Mutating a helical minibinder against a Streptomyces single-stranded DNA-binding protein

The site on the single-stranded DNA-binding protein of Streptomyces zhihengii posed a problem of mixed chemistry. Its strands and loops expose aromatic and other nonpolar side chains among basic and acidic ones, so a binder had to cover the greasy patches while accommodating charges of both signs. The starting design was a 64-residue minibinder that laid two helices across this surface.

Target sequence: MNDTLVTVVGNVATNVEYRDTAAGGMARFRFAVQSRRWDRTSGNWTDGPTSFYTVFAWRSLAANLAASVSVGEPLVVHGRLKVREEDGDGRRRTYVDIDALAAGHDLTRGTAAFRRAPRPEAQVSARQESADGAEQGDPGVGASSPQPRCNAKS

Starting binder sequence: GLTEEQTQKIMRAYEEEYEKIFDKYLASGMSKDALKEMNKALKKLFQRMMDEMDKEAARLAAQQ

In silico complex, binder last:
Amino acid sequence: MNDTLVTVVGNVATNVEYRDTAAGGMARFRFAVQSRRWDRTSGNWTDGPTSFYTVFAWRSLAANLAASVSVGEPLVVHGRLKVREEDGDGRRRTYVDIDALAAGHDLTRGTAAFRRAPRPEAQVSARQESADGAEQGDPGVGASSPQPRCNAKS
Amino acid sequence: GLTEEQTQKIMRAYEEEYEKIFDKYLASGMSKDALKEMNKALKKLFQRMMDEMDKEAARLAAQQ
Repeated sequence: MNDTLVTVVGNVATNVEYRDTAAGGMARFRFAVQSRRWDRTSGNWTDGPTSFYTVFAWRSLAANLAASVSVGEPLVVHGRLKVREEDGDGRRRTYVDIDALAAGHDLTRGTAAFRRAPRPEAQVSARQESADGAEQGDPGVGASSPQPRCNAKS
Repeated sequence: GLTEEQTQKIMRAYEEEYEKIFDKYLASGMSKDALKEMNKALKKLFQRMMDEMDKEAARLAAQQ
């Protein structure tokens, strides 16, 4: 399946469900996105339909979301969109999920306090005989934008 | 434990009930009381799903 990357802005519609797992963490919540429509009659933007997504998050993002986010809060969510259709209960159902890659509070709607996540108990971080610093530890996921780098110009 | 793929498989088995719970909330007009009832039902469903995941992980571990 090709990855479809989306960025959506909306509000948390359910409690964030969270479980620690052997693979890290898992979180799930419903997310409401209010569309806007241009109303030619009024010449103004008006409310359009509300779309609902199920947002899944894994590993550290899951734990951070569970610790940071409550029902009703405004978020920006970026991730991989999955759309599935299945028959159930005598009718066809469409499931619309986002596997989140990044999420944060929508600061056009309020403020948020950032707190750096603690590092895992480093195996005795005190020891670091670590490898030297030659390794450039860029956390590419946290810094990368999935915006297509289409050559729109330049 | 379970892989992400195995976890998702179990979660999909509960998706229809998850959607029904949310649809009921939408049909109720989304009052604060309805929100509380929805979240309570989702929590119970999530616990059932977590219990199934624990059982499956134990079964797979027993197979070595």

Every structure and binding outcome described here was predicted by computation, and none was measured. Each mutant was made from, and compared with, the best design so far, called the reference. Mutations always refer to the binder, and target residues are marked as such.

1. In silico, the affinity of E4Y/Q8L/E15I fell far below that of the starting design. E4 and Q8 had rested on target W58, while E4 and E15 had formed salt bridges with target R59 and R84, respectively. The mutant traded three polar side chains for more hydrophobic ones and could not be placed reliably, so no single cause could be assigned.

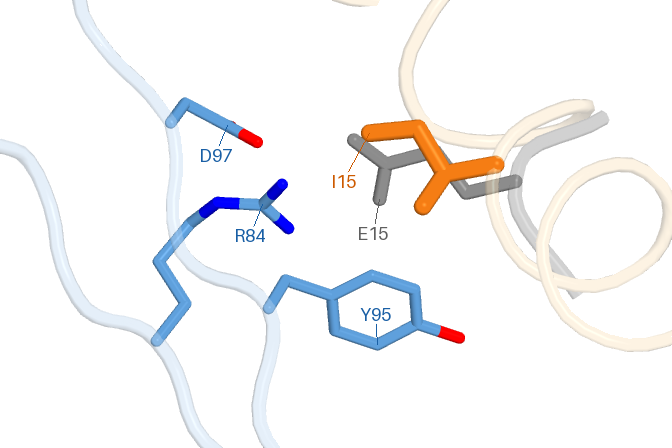
E15I laid onto the earlier design's pose near target R84, Y95 and D97, with the old side chain gray, the new one orange and target residues blue. Here and below, any dashes link polar atoms that lie close in one sampled model; some don't hold up in repeat predictions, and the text doesn't count them.

2. Scoring Q8E suggested better binding to the target. Q8 had leaned on target W58, whereas E8 had no consistent partner. Elsewhere, binder M11 reached target W58, binder F46 reached target R28, and binder Q47 hydrogen-bonded to target R19, although binder E4 lost target W58 and R59. The benefit may have come from a shift in how the helices sat. This mutant became the reference.

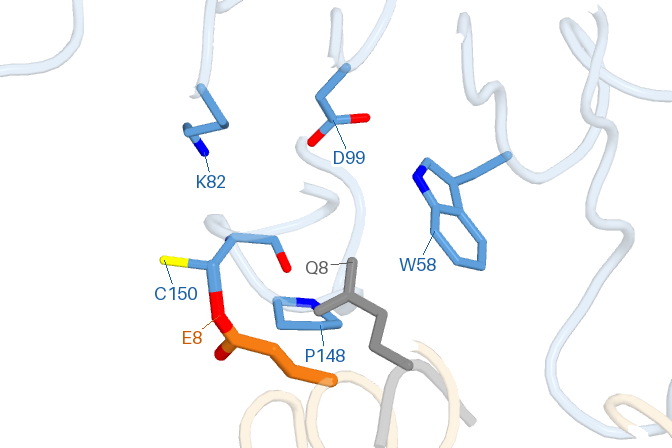
Q8E with target W58, K82 and D99.

3. Note on M11Y/E15F/Q47D: predicted binding went up. Y11 kept methionine's contacts with target M26, F56 and W58 and added a hydrogen bond to target R84. F15 gave up a salt bridge to that arginine but lay against target F56, R84 and Y95, and removed an acid from beside target D97. D47 added charge pairing with target R19. Any of these could have helped, and all three mutations joined Q8E in the new reference.

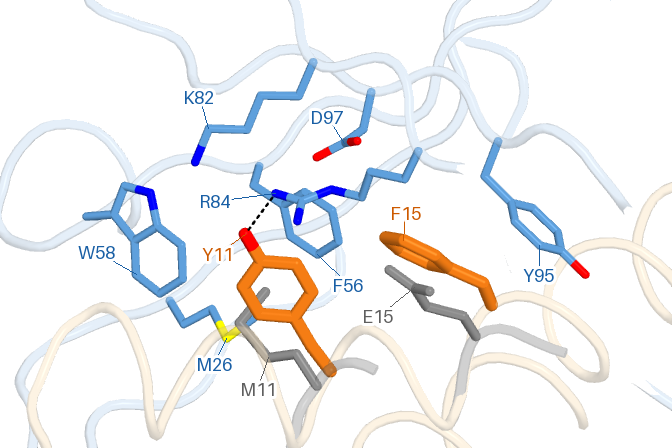
M11Y and E15F with target M26, F56, W58, R84 and Y95.

4. The D54R mutant was predicted to lose much of its affinity. D54 had formed a salt bridge with target R19, and no dependable binding mode remained after the charge reversal. Setting one arginine against another probably turned attraction into repulsion. D54 was retained.

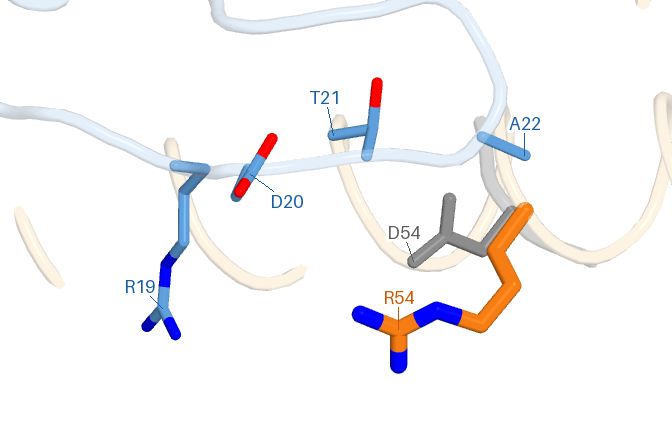
D54R with target R19, D20, T21 and A22.

5. The model said E8D/F46Y/M49G greatly weakened the interface. In the reference, E8 now bridged to target K82 and R84, F46 lay across target E17, Y18, R19 and R28, and M49 touched target M26. A shorter acid, an added hydroxyl or a helix-loosening glycine could each have been costly, but the mutant's placement was too uncertain to tell.

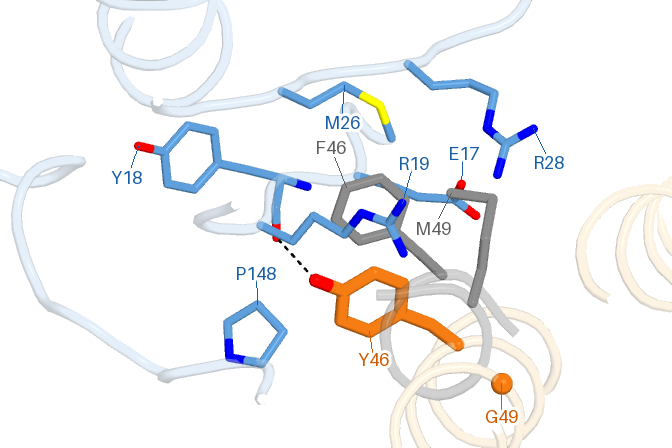
F46Y and M49G with target E17, Y18, R19, M26 and R28.

6. In silico, the affinity of L42S was on par with the reference. Leucine had contacted target T14 and made a backbone hydrogen bond with target R28, whereas serine hydrogen-bonded to target E17. Binder K43 also gained a backbone hydrogen bond with that glutamate. New polar contacts may have offset lost packing, and L42 was kept.

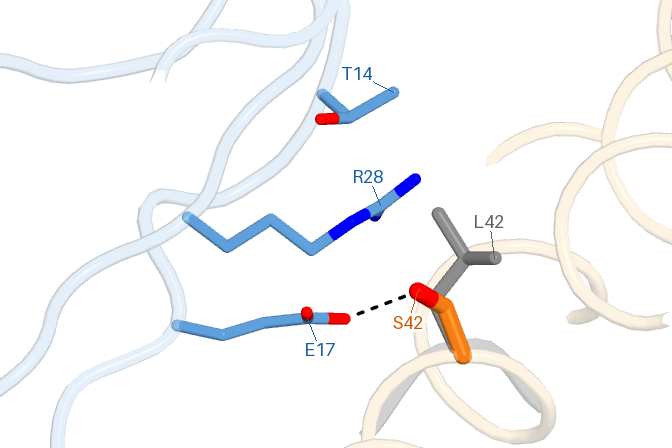
L42S with target T14, E17 and R28.

7. Scoring F22L suggested far poorer binding. The phenyl ring had sat among target A13, T14, R30 and F52, and with leucine the model found no convincing complex. Since leucine is also hydrophobic, this spot seemed to need the ring's breadth and flat shape.

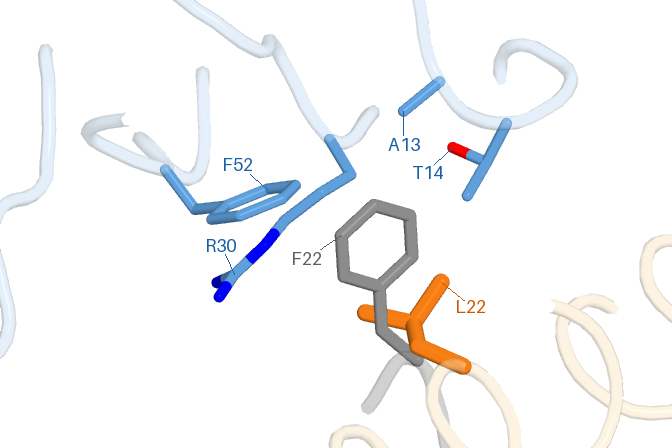
F22L with target A13, T14, R30 and F52.

8. Note on Y11L/E19L/F22Y: predicted binding dropped steeply. The mutations removed the hydrogen bond from Y11 to target R84 and the salt bridge from E19 to target R30, and added a hydroxyl to the ring beside target F52. No trustworthy pose emerged, and the three effects could not be separated.

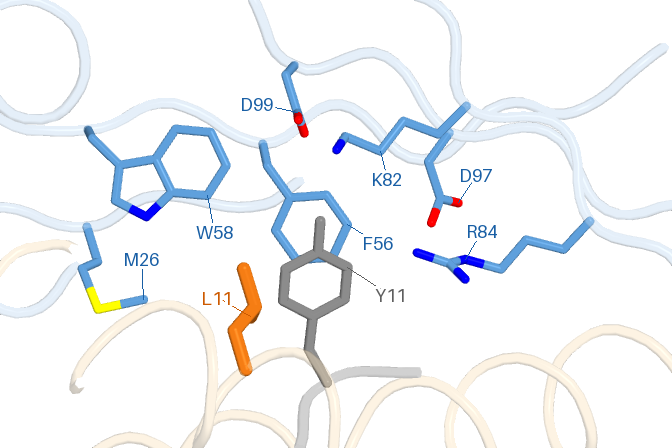
Y11L with target M26, F56, W58 and R84.

9. The E19D mutant kept its modelled affinity. Aspartate still paired with target R30 and touched target Y95, though it no longer packed against the arginine. A shorter acid apparently sufficed, but with no advantage it was not carried forward.

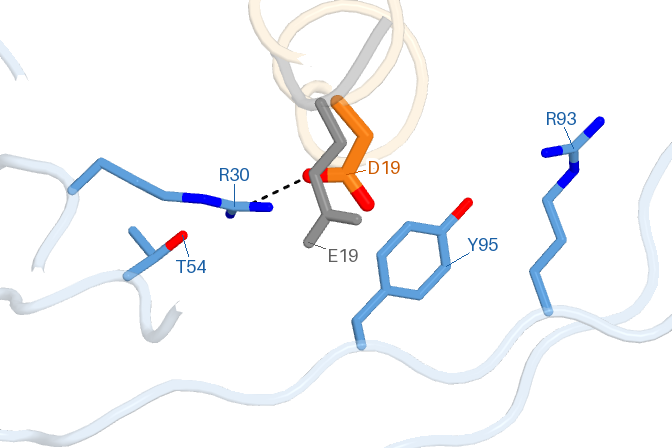
E19D with target R30, T54, R93 and Y95.

10. The model said T7V/K20W/M50L left the interface about as strong as before. Valine, similar in shape to threonine, stayed on target W58, and neither residue at position 20 engaged the target consistently. L50 held target R19 and T21 but lost target M26, which binder F46 picked up. The reference stood.

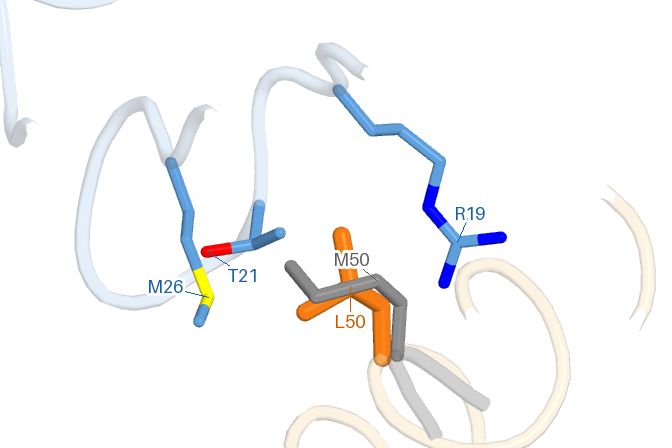
M50L with target R19, T21 and M26.

11. In silico, the affinity of E4P/E19N/F22V declined sharply. E4 and E19 had paired with target K82 and R30, respectively, and F22 had covered the patch around target F52. The mutant had no well-defined placement. Given F22L, losing the ring may have been enough, though the two lost charges could also have contributed.

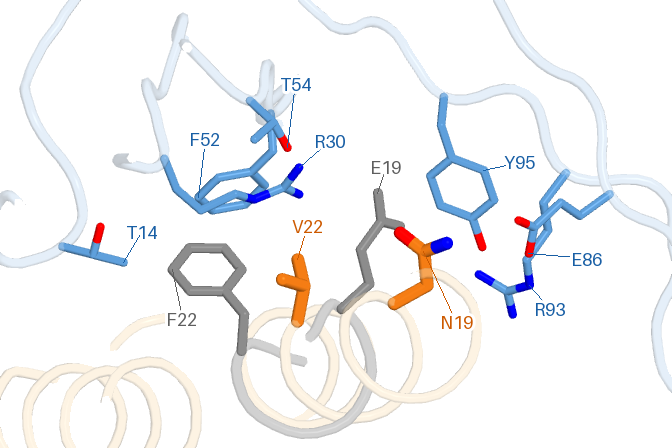
F22V and E19N with target T14, R30, F52 and Y95.

12. Scoring L35K/N39P/M53T suggested much poorer binding. L35 had touched target V71, N39 had hydrogen-bonded to the side chain and backbone of target N15, and M53 had met target M26. Proline lacks asparagine's amide and may have distorted the second helix, but without a reliable pose its share of the loss remained unknown.

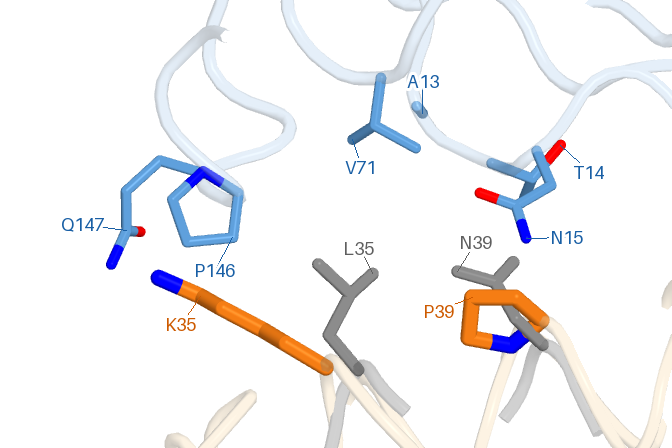
N39P and L35K laid onto the earlier design's pose near target T14, N15 and V71.

13. Note on F15D: predicted binding stayed about level. Aspartate lost target F56, kept target Y95 and formed a salt bridge with target R84, despite lying near target D97. Binder E8 and Y11 lost their polar links to that arginine. Charge pairing seemingly could stand in for ring packing here, which cautioned against crediting F15 alone for mutant 3. F15 stayed.

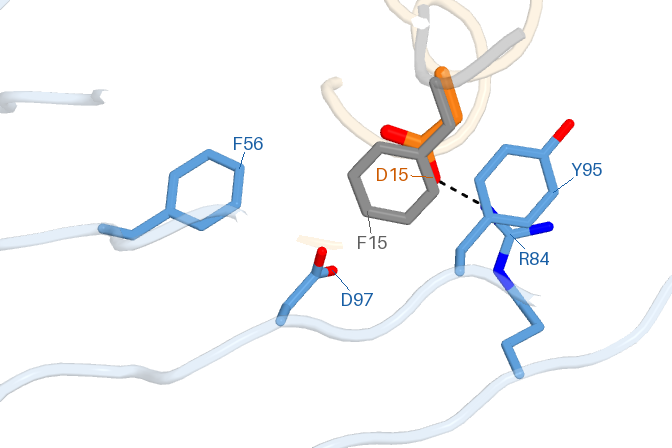
F15D with target F56, R84, Y95 and D97.

14. The E8L/E19L/L35S mutant lost a great deal of predicted affinity. The two acids had paired with target K82, R84 and R30, and L35 had covered target V71. Leaving those basic residues facing leucines was a plausible cause, but the complex was poorly defined and L35S could not be excluded.

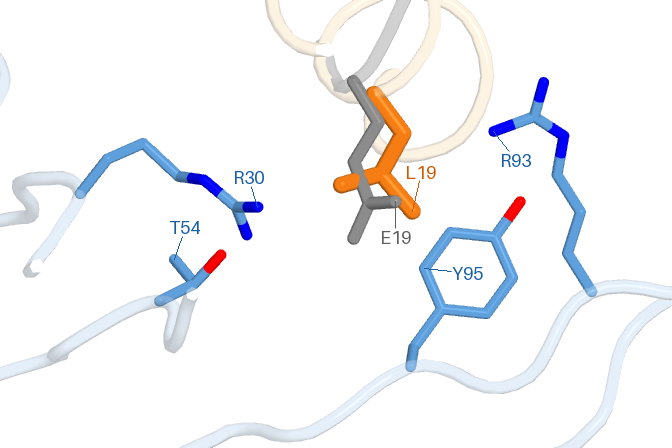
E19L with target R30, T54, R93 and Y95.

15. The model said M30L left the interface intact. This position lies in the binder's loop, where neither methionine nor leucine made a lasting target contact, which probably explained the indifference. The mutation was not adopted.

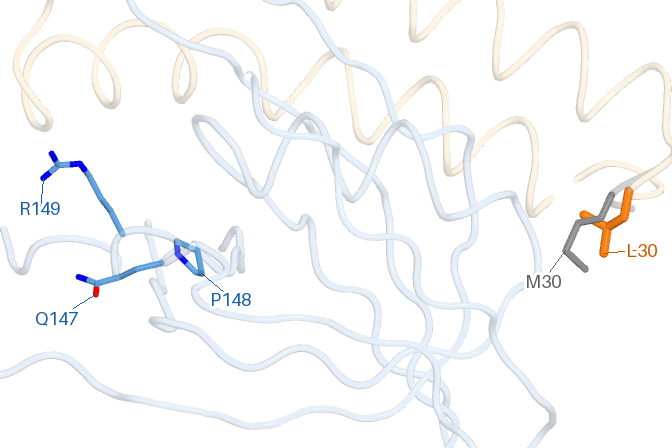
M30L with target Q147, P148 and R149.

16. In silico, the affinity of R12D/M30D/M53D fell far below the reference. R12 had bridged to target E86 while lying against target R84, M53 had touched target M26, and M30 had no regular partner. D12 may have repelled target E86, and D53 may have suited its nonpolar neighbour poorly, but no credible pose was available to check either idea.

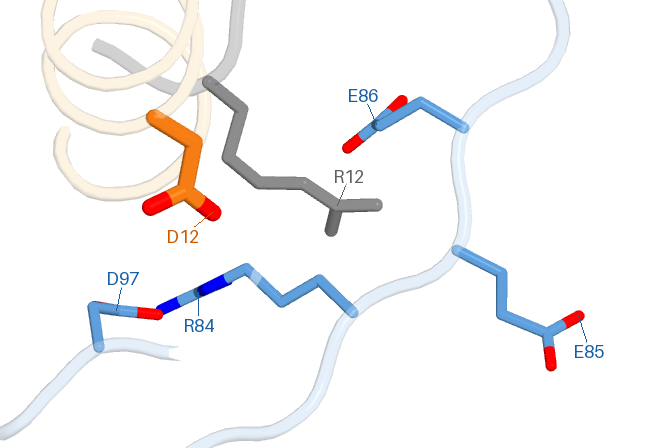
R12D laid onto the earlier design's pose near target R84, E85, E86 and D97.

17. Scoring Y11K suggested essentially unchanged binding. Lysine preserved the contacts with target M26, F56 and W58, presumably through its long carbon chain. It lost the hydrogen bond to target R84 and gained salt bridges with target D97 and D99, perhaps offset by repulsion from target K82 and R84. Y11 was kept.

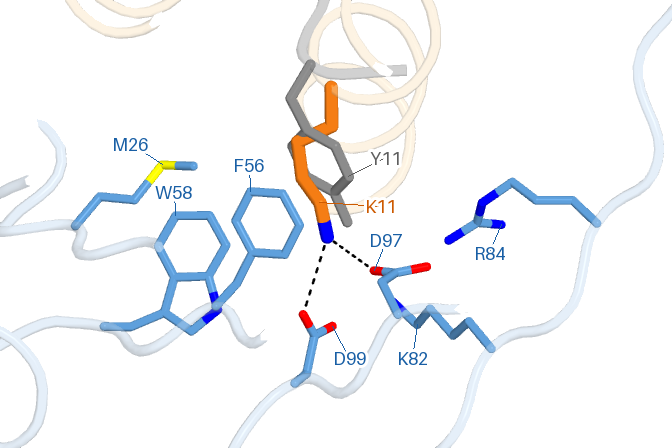
Y11K with target M26, F56, W58, K82, R84, D97 and D99.

18. The L26F mutant held its computed affinity. Both side chains rested on target F52, and the larger ring found no additional partner. The reference did not change.

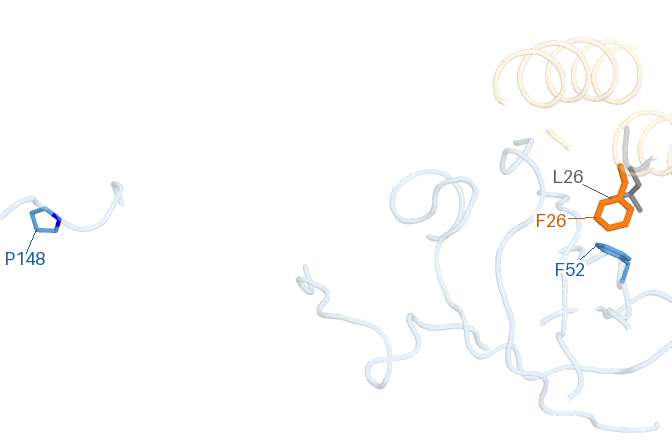
L26F with target F52 and P148.

19. The model said E19G/L26Y/L42D severely weakened the interface. G19 lost target R30 and Y95 and only grazed target R93, while Y26 left target F52. D42 formed salt bridges with target R28 and R30 but sat near the like charge of target E17. The new ion pairs apparently could not make up for the combined losses, which may have included helix stability.

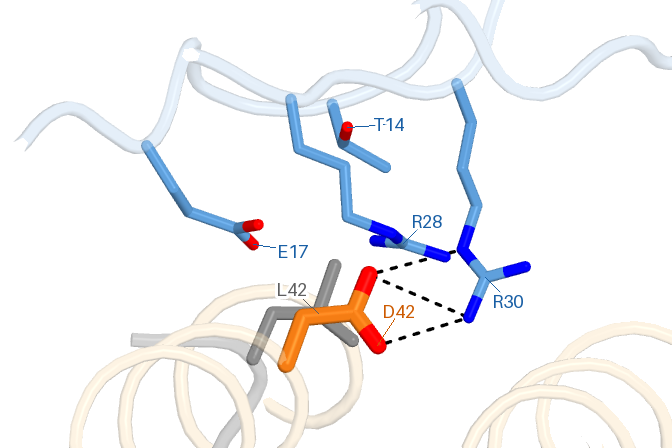
L42D with target T14, E17, R28 and R30.

The best design overall was mutant 3, carrying Q8E/M11Y/E15F/Q47D. It was predicted to bind far better than the start, with a confidently modelled interface.

Final binder sequence: GLTEEQTEKIYRAYFEEYEKIFDKYLASGMSKDALKEMNKALKKLFDRMMDEMDKEAARLAAQQ

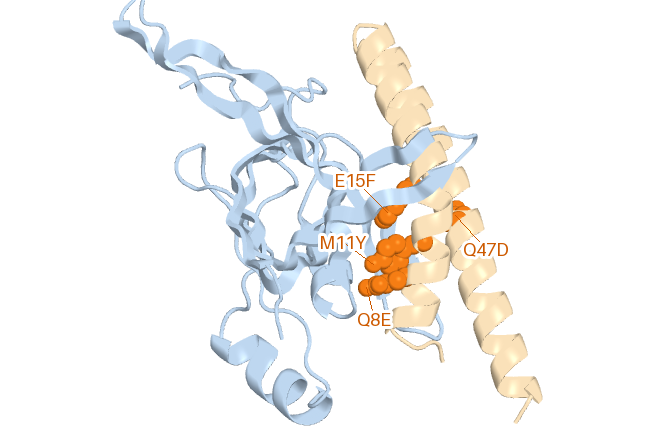
The final complex, with the target pale blue, the binder pale orange and the side chains that differ from the start as orange spheres.

The predictions favored a binder that combined nonpolar packing with acids facing the target's basic residues. On the first helix, the clearest preference was phenylalanine at 22, against target A13, T14, R30 and F52. Glutamate was favored at 8, finally near target K82 and R84, and either acid served at 19, opposite target R30. Position 11 accepted tyrosine or lysine, both long enough to span target M26, F56 and W58. Position 15 accepted phenylalanine or aspartate beside target R84, and 26 took leucine or phenylalanine.

On the second helix, the favored design surrounded target R19 with binder D47, D51 and D54, packed binder F46 and M50 alongside, and hydrogen-bonded binder N39 to target N15. The clearest changes to avoid were leucine at 22 and a positive charge at 54. Removing the acid at 19, or putting proline or glycine into the helices, also accompanied large predicted losses, though only in combination with other mutations.